The target is the ribonuclease P protein component from Agrococcus.

Target sequence: MLAKANRIVRGDDFRRIVRTGRRAGGQLAVVHRAEPEAAVARFGFIVSKQVGNAVIRNRVKRRLSEIVRAELPGIETADIVIRALPAAGTADFATLRAGIAPLLVRRS

Starting minibinder sequence: GEKVLEKRKIENVELRMSVSEEENYLDLLVEVSNKKEDGDIEYAFIIEKLPKDTSKEEAIEVGKRLAEKLLEQIDDKDMKELLRELINQ

All structures and outcomes described here are computed predictions, and none has been tested in the laboratory.

The first mutant has tyrosine in place of the binder's Gly39, and it scores far below the starting design. Gly39 lies on the fourth strand and only grazes the target's Val9. With tyrosine, the binder cannot be placed reliably on the target, so there are no new contacts to interpret. A large ring may not fit here, or the strand may need the backbone freedom of glycine. Gly39 stays.

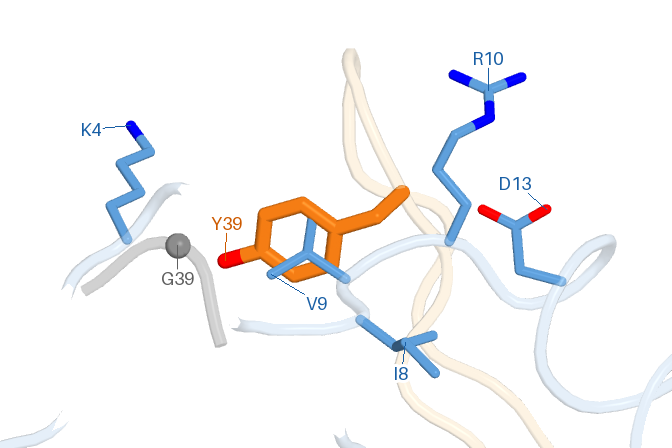
Tyrosine in place of Gly39, laid onto the earlier design's pose near target Lys4, Ile8, Val9, Arg10 and Asp13, with the old side chain gray, the new one orange and target residues blue. Only one of the repeated predictions is pictured each time, with dashes for its possible hydrogen bonds; the discussion ignores those that don't recur across predictions.

With serine in place of the binder's Tyr43, the predicted effect is strongly negative. Tyr43, also on the fourth strand, rests against Phe14 in a helix of the target, whereas the serine mutant has no dependable binding geometry. Serine keeps a hydroxyl group but gives up the ring, which suggests that a hydroxyl alone cannot do tyrosine's job.

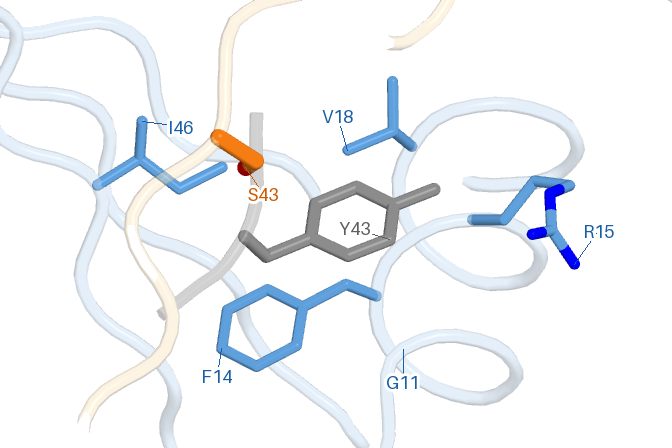
Serine in place of Tyr43, with target Gly11, Phe14, Arg15, Val18 and Ile46.

Lysine in place of Tyr43 is predicted to be highly deleterious. The ring that met the target's Phe14 is gone, and again the arrangement of the complex is uncertain. Lysine is long, but it has no flat face, and its positive charge is probably unwelcome beside an arginine-rich helix.

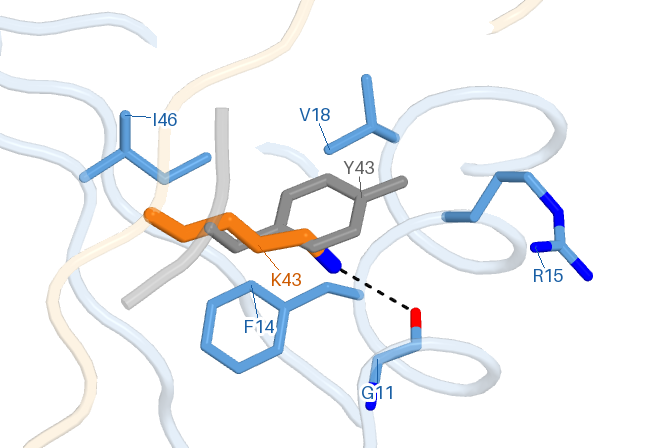
Lysine in place of Tyr43, with target Gly11, Phe14, Arg15, Val18 and Ile46.

Phenylalanine in place of Tyr43 scores about level with the starting design. The new ring still lies against the target's Phe14 and also touches Gly11 and Arg15. Since phenylalanine is tyrosine without the hydroxyl, we can infer that the ring does most of the work. The mutation brings no clear advantage, so tyrosine is retained.

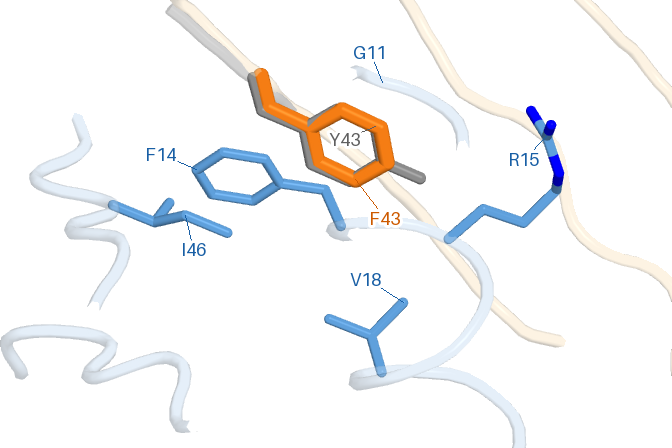
Phenylalanine in place of Tyr43, with target Gly11, Phe14, Arg15, Val18 and Ile46.

Aspartate in place of Leu29, on the binder's third strand, is predicted to be neutral. Leucine lies against the target's Arg15 and Arg19, whose long side chains offer nonpolar surface as well as charge. The aspartate mutant docks differently and forms salt bridges with the target's Arg23 and Arg83. Similar outcomes can therefore come from different interfaces, and this one does not show that aspartate suits the original site. The mutation is not kept.

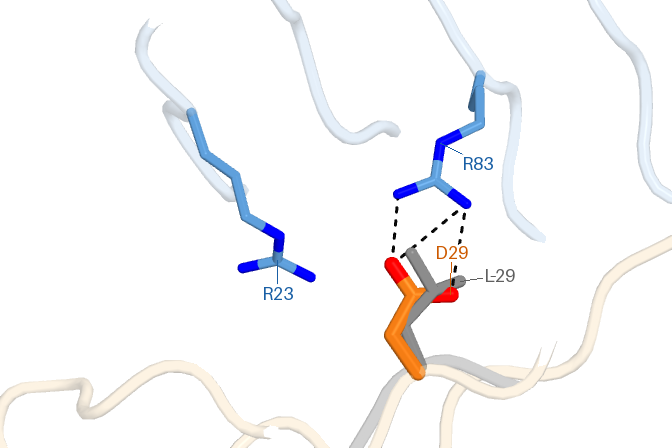
Aspartate in place of Leu29, with the old binder laid onto the new pose beside target Arg23 and Arg83.

The mutant with asparagine in place of the binder's Asp27 scores below the starting design. From the third strand, Asp27 holds the target's Arg19 through a salt bridge and a hydrogen bond involving the backbone. Asparagine has nearly the same shape but no charge, and it hardly contacts Arg19. Elsewhere, binder Ser20 gains a hydrogen bond to that arginine, while binder Lys35 loses one to the backbone of target Val9. The negative charge appears to matter, and Asp27 stays.

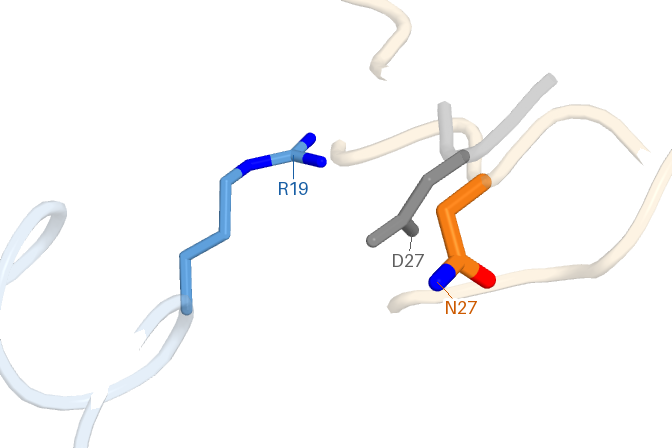
Asparagine in place of Asp27, with target Arg19.

For glutamate in place of the binder's Leu29, the predicted effect is negative. Packing against the target's Arg15 and Arg19 gives way to a different docking arrangement, with a salt bridge to the target's Arg83. Both acids tried here thus relocate the binder. Glutamate lacks the bridge to target Arg23 that aspartate makes, which may be why it fares less well. The starting design remains the best design so far.

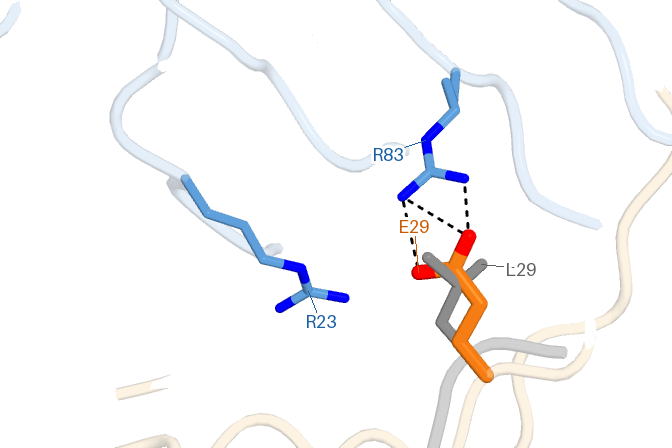
Glutamate in place of Leu29, with the old binder laid onto the new pose beside target Arg23 and Arg83.

Aspartate in place of Glu31, on the binder's third strand, is predicted to be beneficial. Both residues touch the target's Arg15 and form a salt bridge with it, so the differences lie nearby. Binder Arg16 gains a salt bridge with target Asp12, and binder Tyr43 now also meets target Arg15 and Val18. Aspartate is one methylene group shorter, and it may let the surfaces settle closer while preserving the charge pair. This mutant becomes the best design so far, and Asp31 is carried forward.

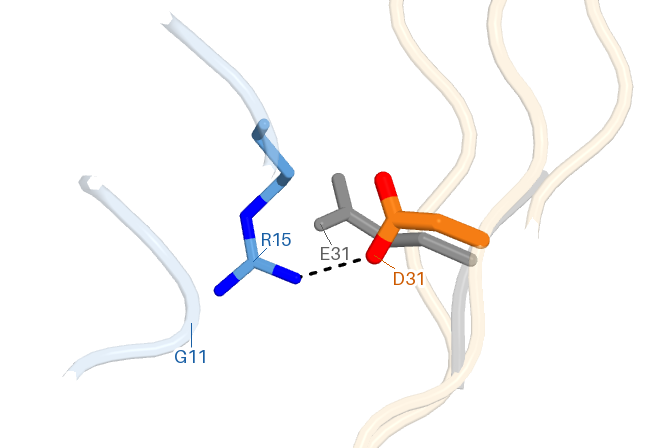
Aspartate in place of Glu31, with target Gly11 and Arg15.

On this background, valine in place of the binder's Tyr43 scores far below the best design so far. Tyrosine here spans the target's Phe14, Arg15, Val18 and Ile46, but valine reaches only Phe14. A new salt bridge between binder Asp40 and target Arg7 does not make up the difference. Being hydrophobic seems insufficient without the reach and breadth of a ring.

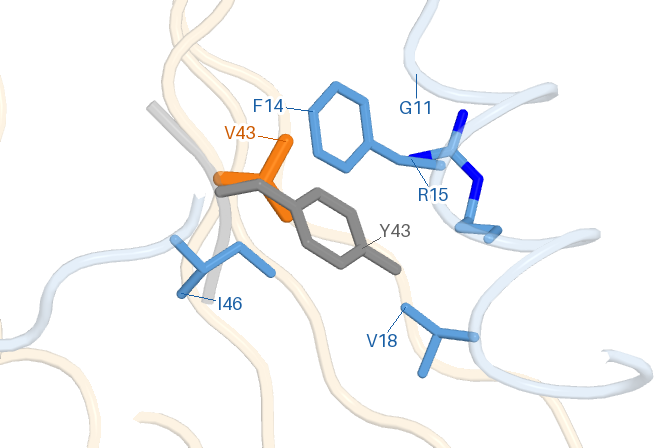
Valine in place of Tyr43, with target Gly11, Phe14, Arg15, Val18 and Ile46.

Asparagine in place of Lys35, on the binder's third strand, has a strongly negative predicted effect. In the best design so far, the lysine only brushes the target's Val9. Asparagine makes a hydrogen bond to the backbone of target Gly11, but the binder shifts: its Tyr43 leaves target Val18, and its Gln73 loses a backbone hydrogen bond with target Lys49. The local gain apparently comes at the expense of more useful contacts, so Lys35 is retained.

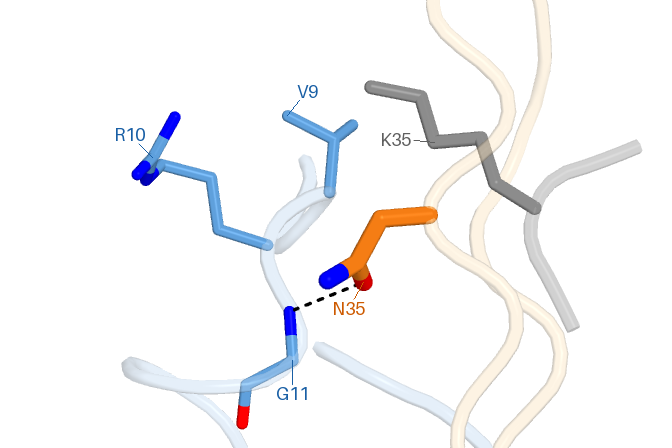
Asparagine in place of Lys35, with target Val9, Arg10 and Gly11.

Tyrosine in place of Glu2, on the binder's first strand, is predicted to be deleterious. Glutamate forms a salt bridge with the target's Arg19, whereas tyrosine simply lies against it. Aromatic rings can be good partners for arginine, but here, as at binder position 27, Arg19 seems better served by a negative charge. Glu2 stays.

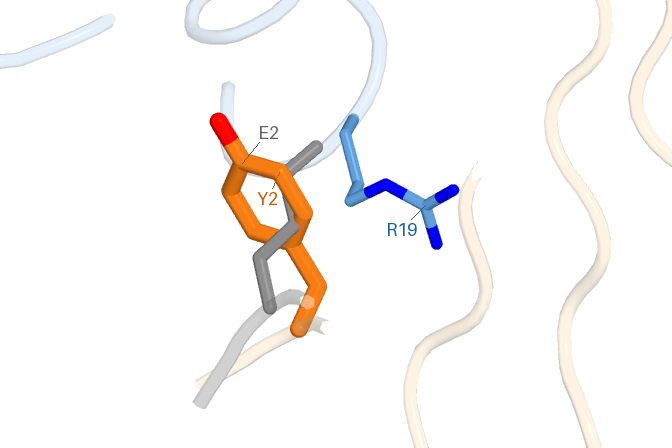
Tyrosine in place of Glu2, with target Arg19.

Phenylalanine in place of Tyr43, now in the binder carrying Asp31, is predicted to be neutral. It keeps contact with the target's Phe14 and Arg15, though not with Val18 and Ile46. The two aromatic residues have now performed alike on two backgrounds, which strengthens the inference that the hydroxyl is dispensable. The best design so far keeps its tyrosine.

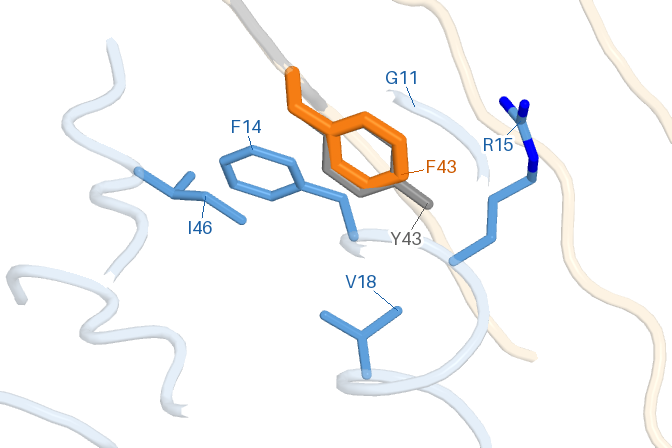
Phenylalanine in place of Tyr43, with target Gly11, Phe14, Arg15, Val18 and Ile46.

With tryptophan in place of Leu29, the binder scores far below the best design so far. Leucine sits against the target's Arg15 and Arg19, while tryptophan meets Val18 and Arg19. Binder Ser18 loses its hydrogen bonds to Arg19, binder Ser20 loses contact with the same arginine, and binder Glu14 comes close to the like-charged target Asp12. The bulky indole probably disrupts the close fit around Arg19, and leucine is kept.

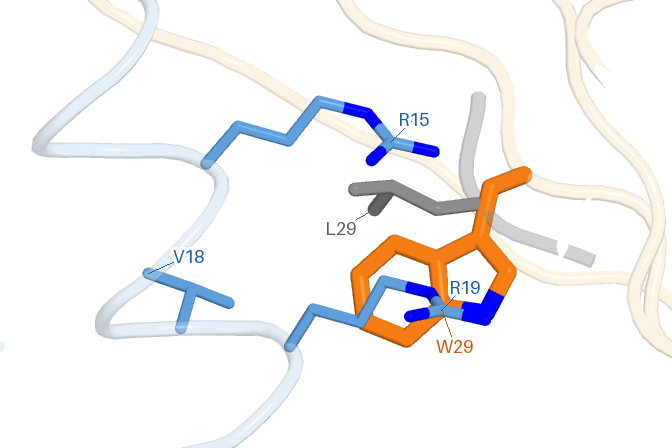
Tryptophan in place of Leu29, with target Arg15, Val18 and Arg19.

Asparagine in place of the binder's Tyr43 has a negative predicted effect. Of the target residues that tyrosine covers, Phe14, Arg15, Val18 and Ile46, asparagine touches only Phe14. Binder Ile41 also loses contact with target Arg10, while binder Asp75 gains a salt bridge with target Lys49. The result again fits a preference for a ring, and Tyr43 stays. The penalty is smaller than with valine, so hydrophobicity alone does not order these mutants.

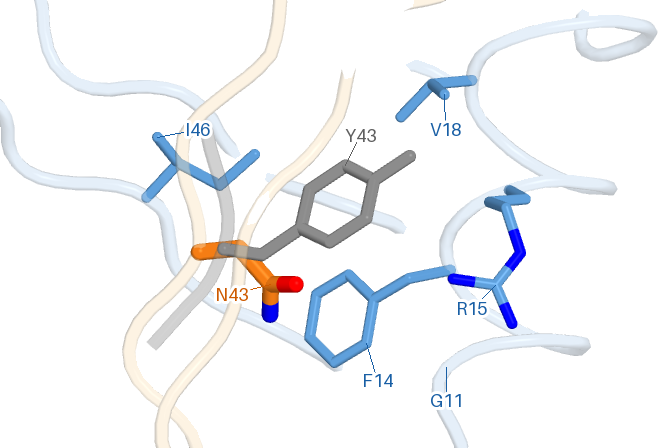
Asparagine in place of Tyr43, with target Gly11, Phe14, Arg15, Val18 and Ile46.

Aspartate in place of Ser20, on the binder's second strand, scores below the best design so far. Serine rests against the target's Arg19, so one might expect an acid here to add a salt bridge to it. Instead the binder docks differently, with the aspartate pairing with the target's Arg59 and Arg62. On so basic a target, an added acid may find competing partners. The mutation is dropped.

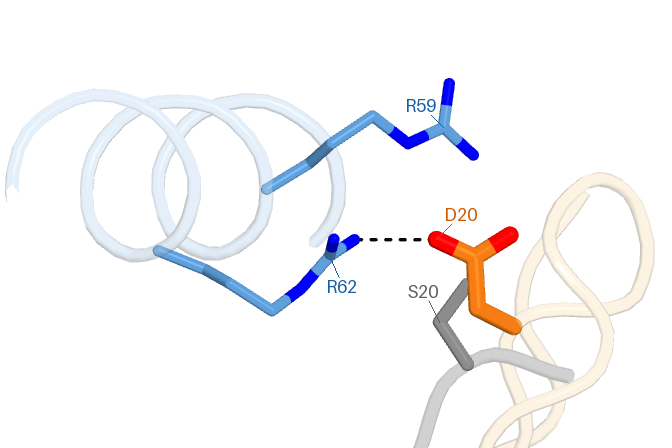
Aspartate in place of Ser20, with the old binder laid onto the new pose beside target Arg59 and Arg62.

Methionine in place of Gln73, in the binder's first helix, is predicted to be highly deleterious. Both residues make the same backbone-to-backbone hydrogen bond with the target's Lys49, so the contacts do not explain the loss. A side chain can evidently matter to the prediction even when the visible interaction belongs to the main chain. Gln73 is retained.

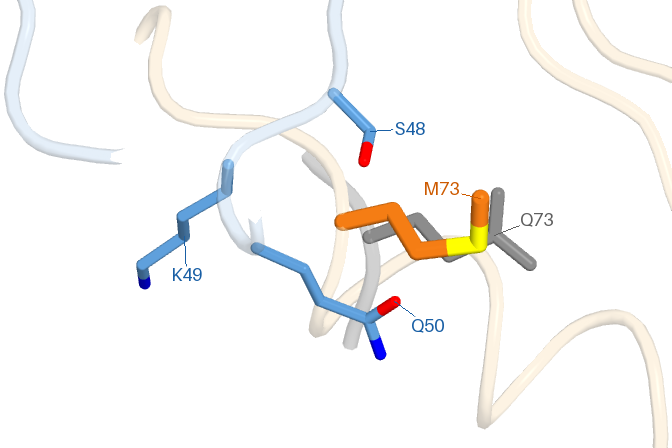
Methionine in place of Gln73, with target Ser48, Lys49 and Gln50.

For valine in place of Ile74, in the loop after the binder's first helix, the predicted effect is strongly positive. Neither residue does more than graze the target's Lys49. Elsewhere, binder Ile47 comes to rest against target Arg19, and binder Asp31 loses its packing against target Arg15 while keeping the salt bridge. The smaller side chain may subtly change how the binder sits, but the contacts do not clearly account for so large a gain. This mutant, with both Asp31 and Val74, becomes the best design so far.

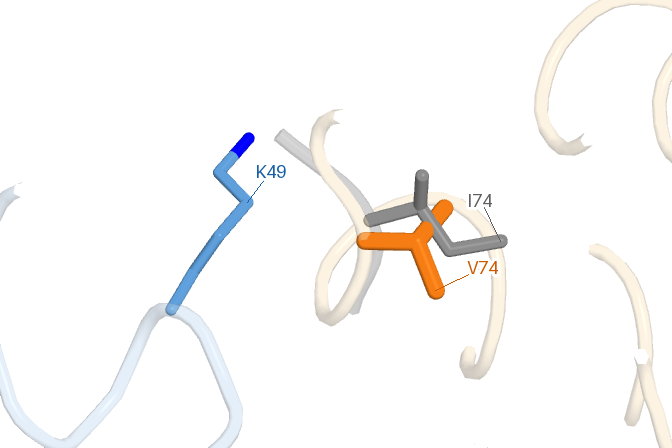
Valine in place of Ile74, with target Lys49.

Phenylalanine in place of Glu72, in the binder's first helix, scores about the same as the best design so far. Old and new residues alike have only marginal contact with the target's Lys49, although binder Asp31 regains its packing against target Arg15. Tolerance of so large a chemical change suggests that this side chain contributes little to the interface. The mutation is not carried forward.

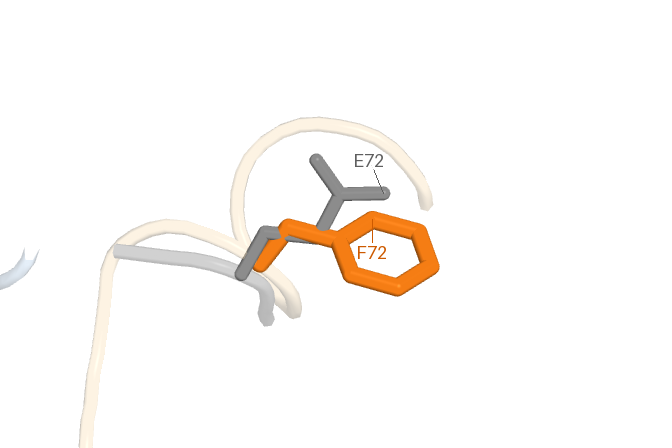
Phenylalanine in place of Glu72, with no target residue near enough to be drawn.

The best design overall has aspartate in place of Glu31 and valine in place of Ile74. It scores far above the starting design, and its interface is predicted with confidence.

Final minibinder sequence: GEKVLEKRKIENVELRMSVSEEENYLDLLVDVSNKKEDGDIEYAFIIEKLPKDTSKEEAIEVGKRLAEKLLEQVDDKDMKELLRELINQ

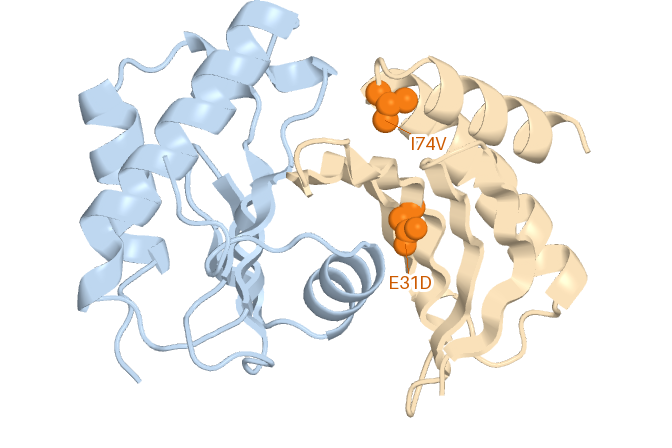
The whole final complex, with the target pale blue, the binder pale orange and the side chains that differ from the start as orange spheres.

Against this target, the predictions favor a binder whose sheet surrounds the exposed arginines of one helix. The target's Arg19 takes salt bridges from binder Glu2 and Asp27, hydrogen bonds from Ser18, and packing from Ser20, Leu29 and Ile47. The target's Arg15 pairs with an acid at binder position 31, where aspartate is preferred to glutamate. The favored pattern is thus acids at positions 2, 27 and 31, small polar residues at 18 and 20, and a medium-sized nonpolar residue at 29.

Alongside these charges, the predictions favor an aromatic ring at binder position 43, either tyrosine or phenylalanine, against the target's Phe14. Binder Ile41 extends this nonpolar contact over target Val9, Arg10 and Phe14, and binder Phe45 over target Val18, Ile46 and Arg83, though neither position is varied here. A further patch joins the backbone of binder Gln73 to target Lys49, and binder Asp75 to target Lys49 and Arg57. There glutamine is favored over methionine at 73 and valine over isoleucine at 74, for reasons the contacts leave open.

The predictions disfavor removing the ring at binder position 43, neutralizing the acids that meet target Arg19, placing a bulky aromatic residue at 29 or 39, and putting asparagine at 35. Extra acids also call for caution despite the target's positive charge: at binder positions 20 and 29, they change the predicted docking without improving the design.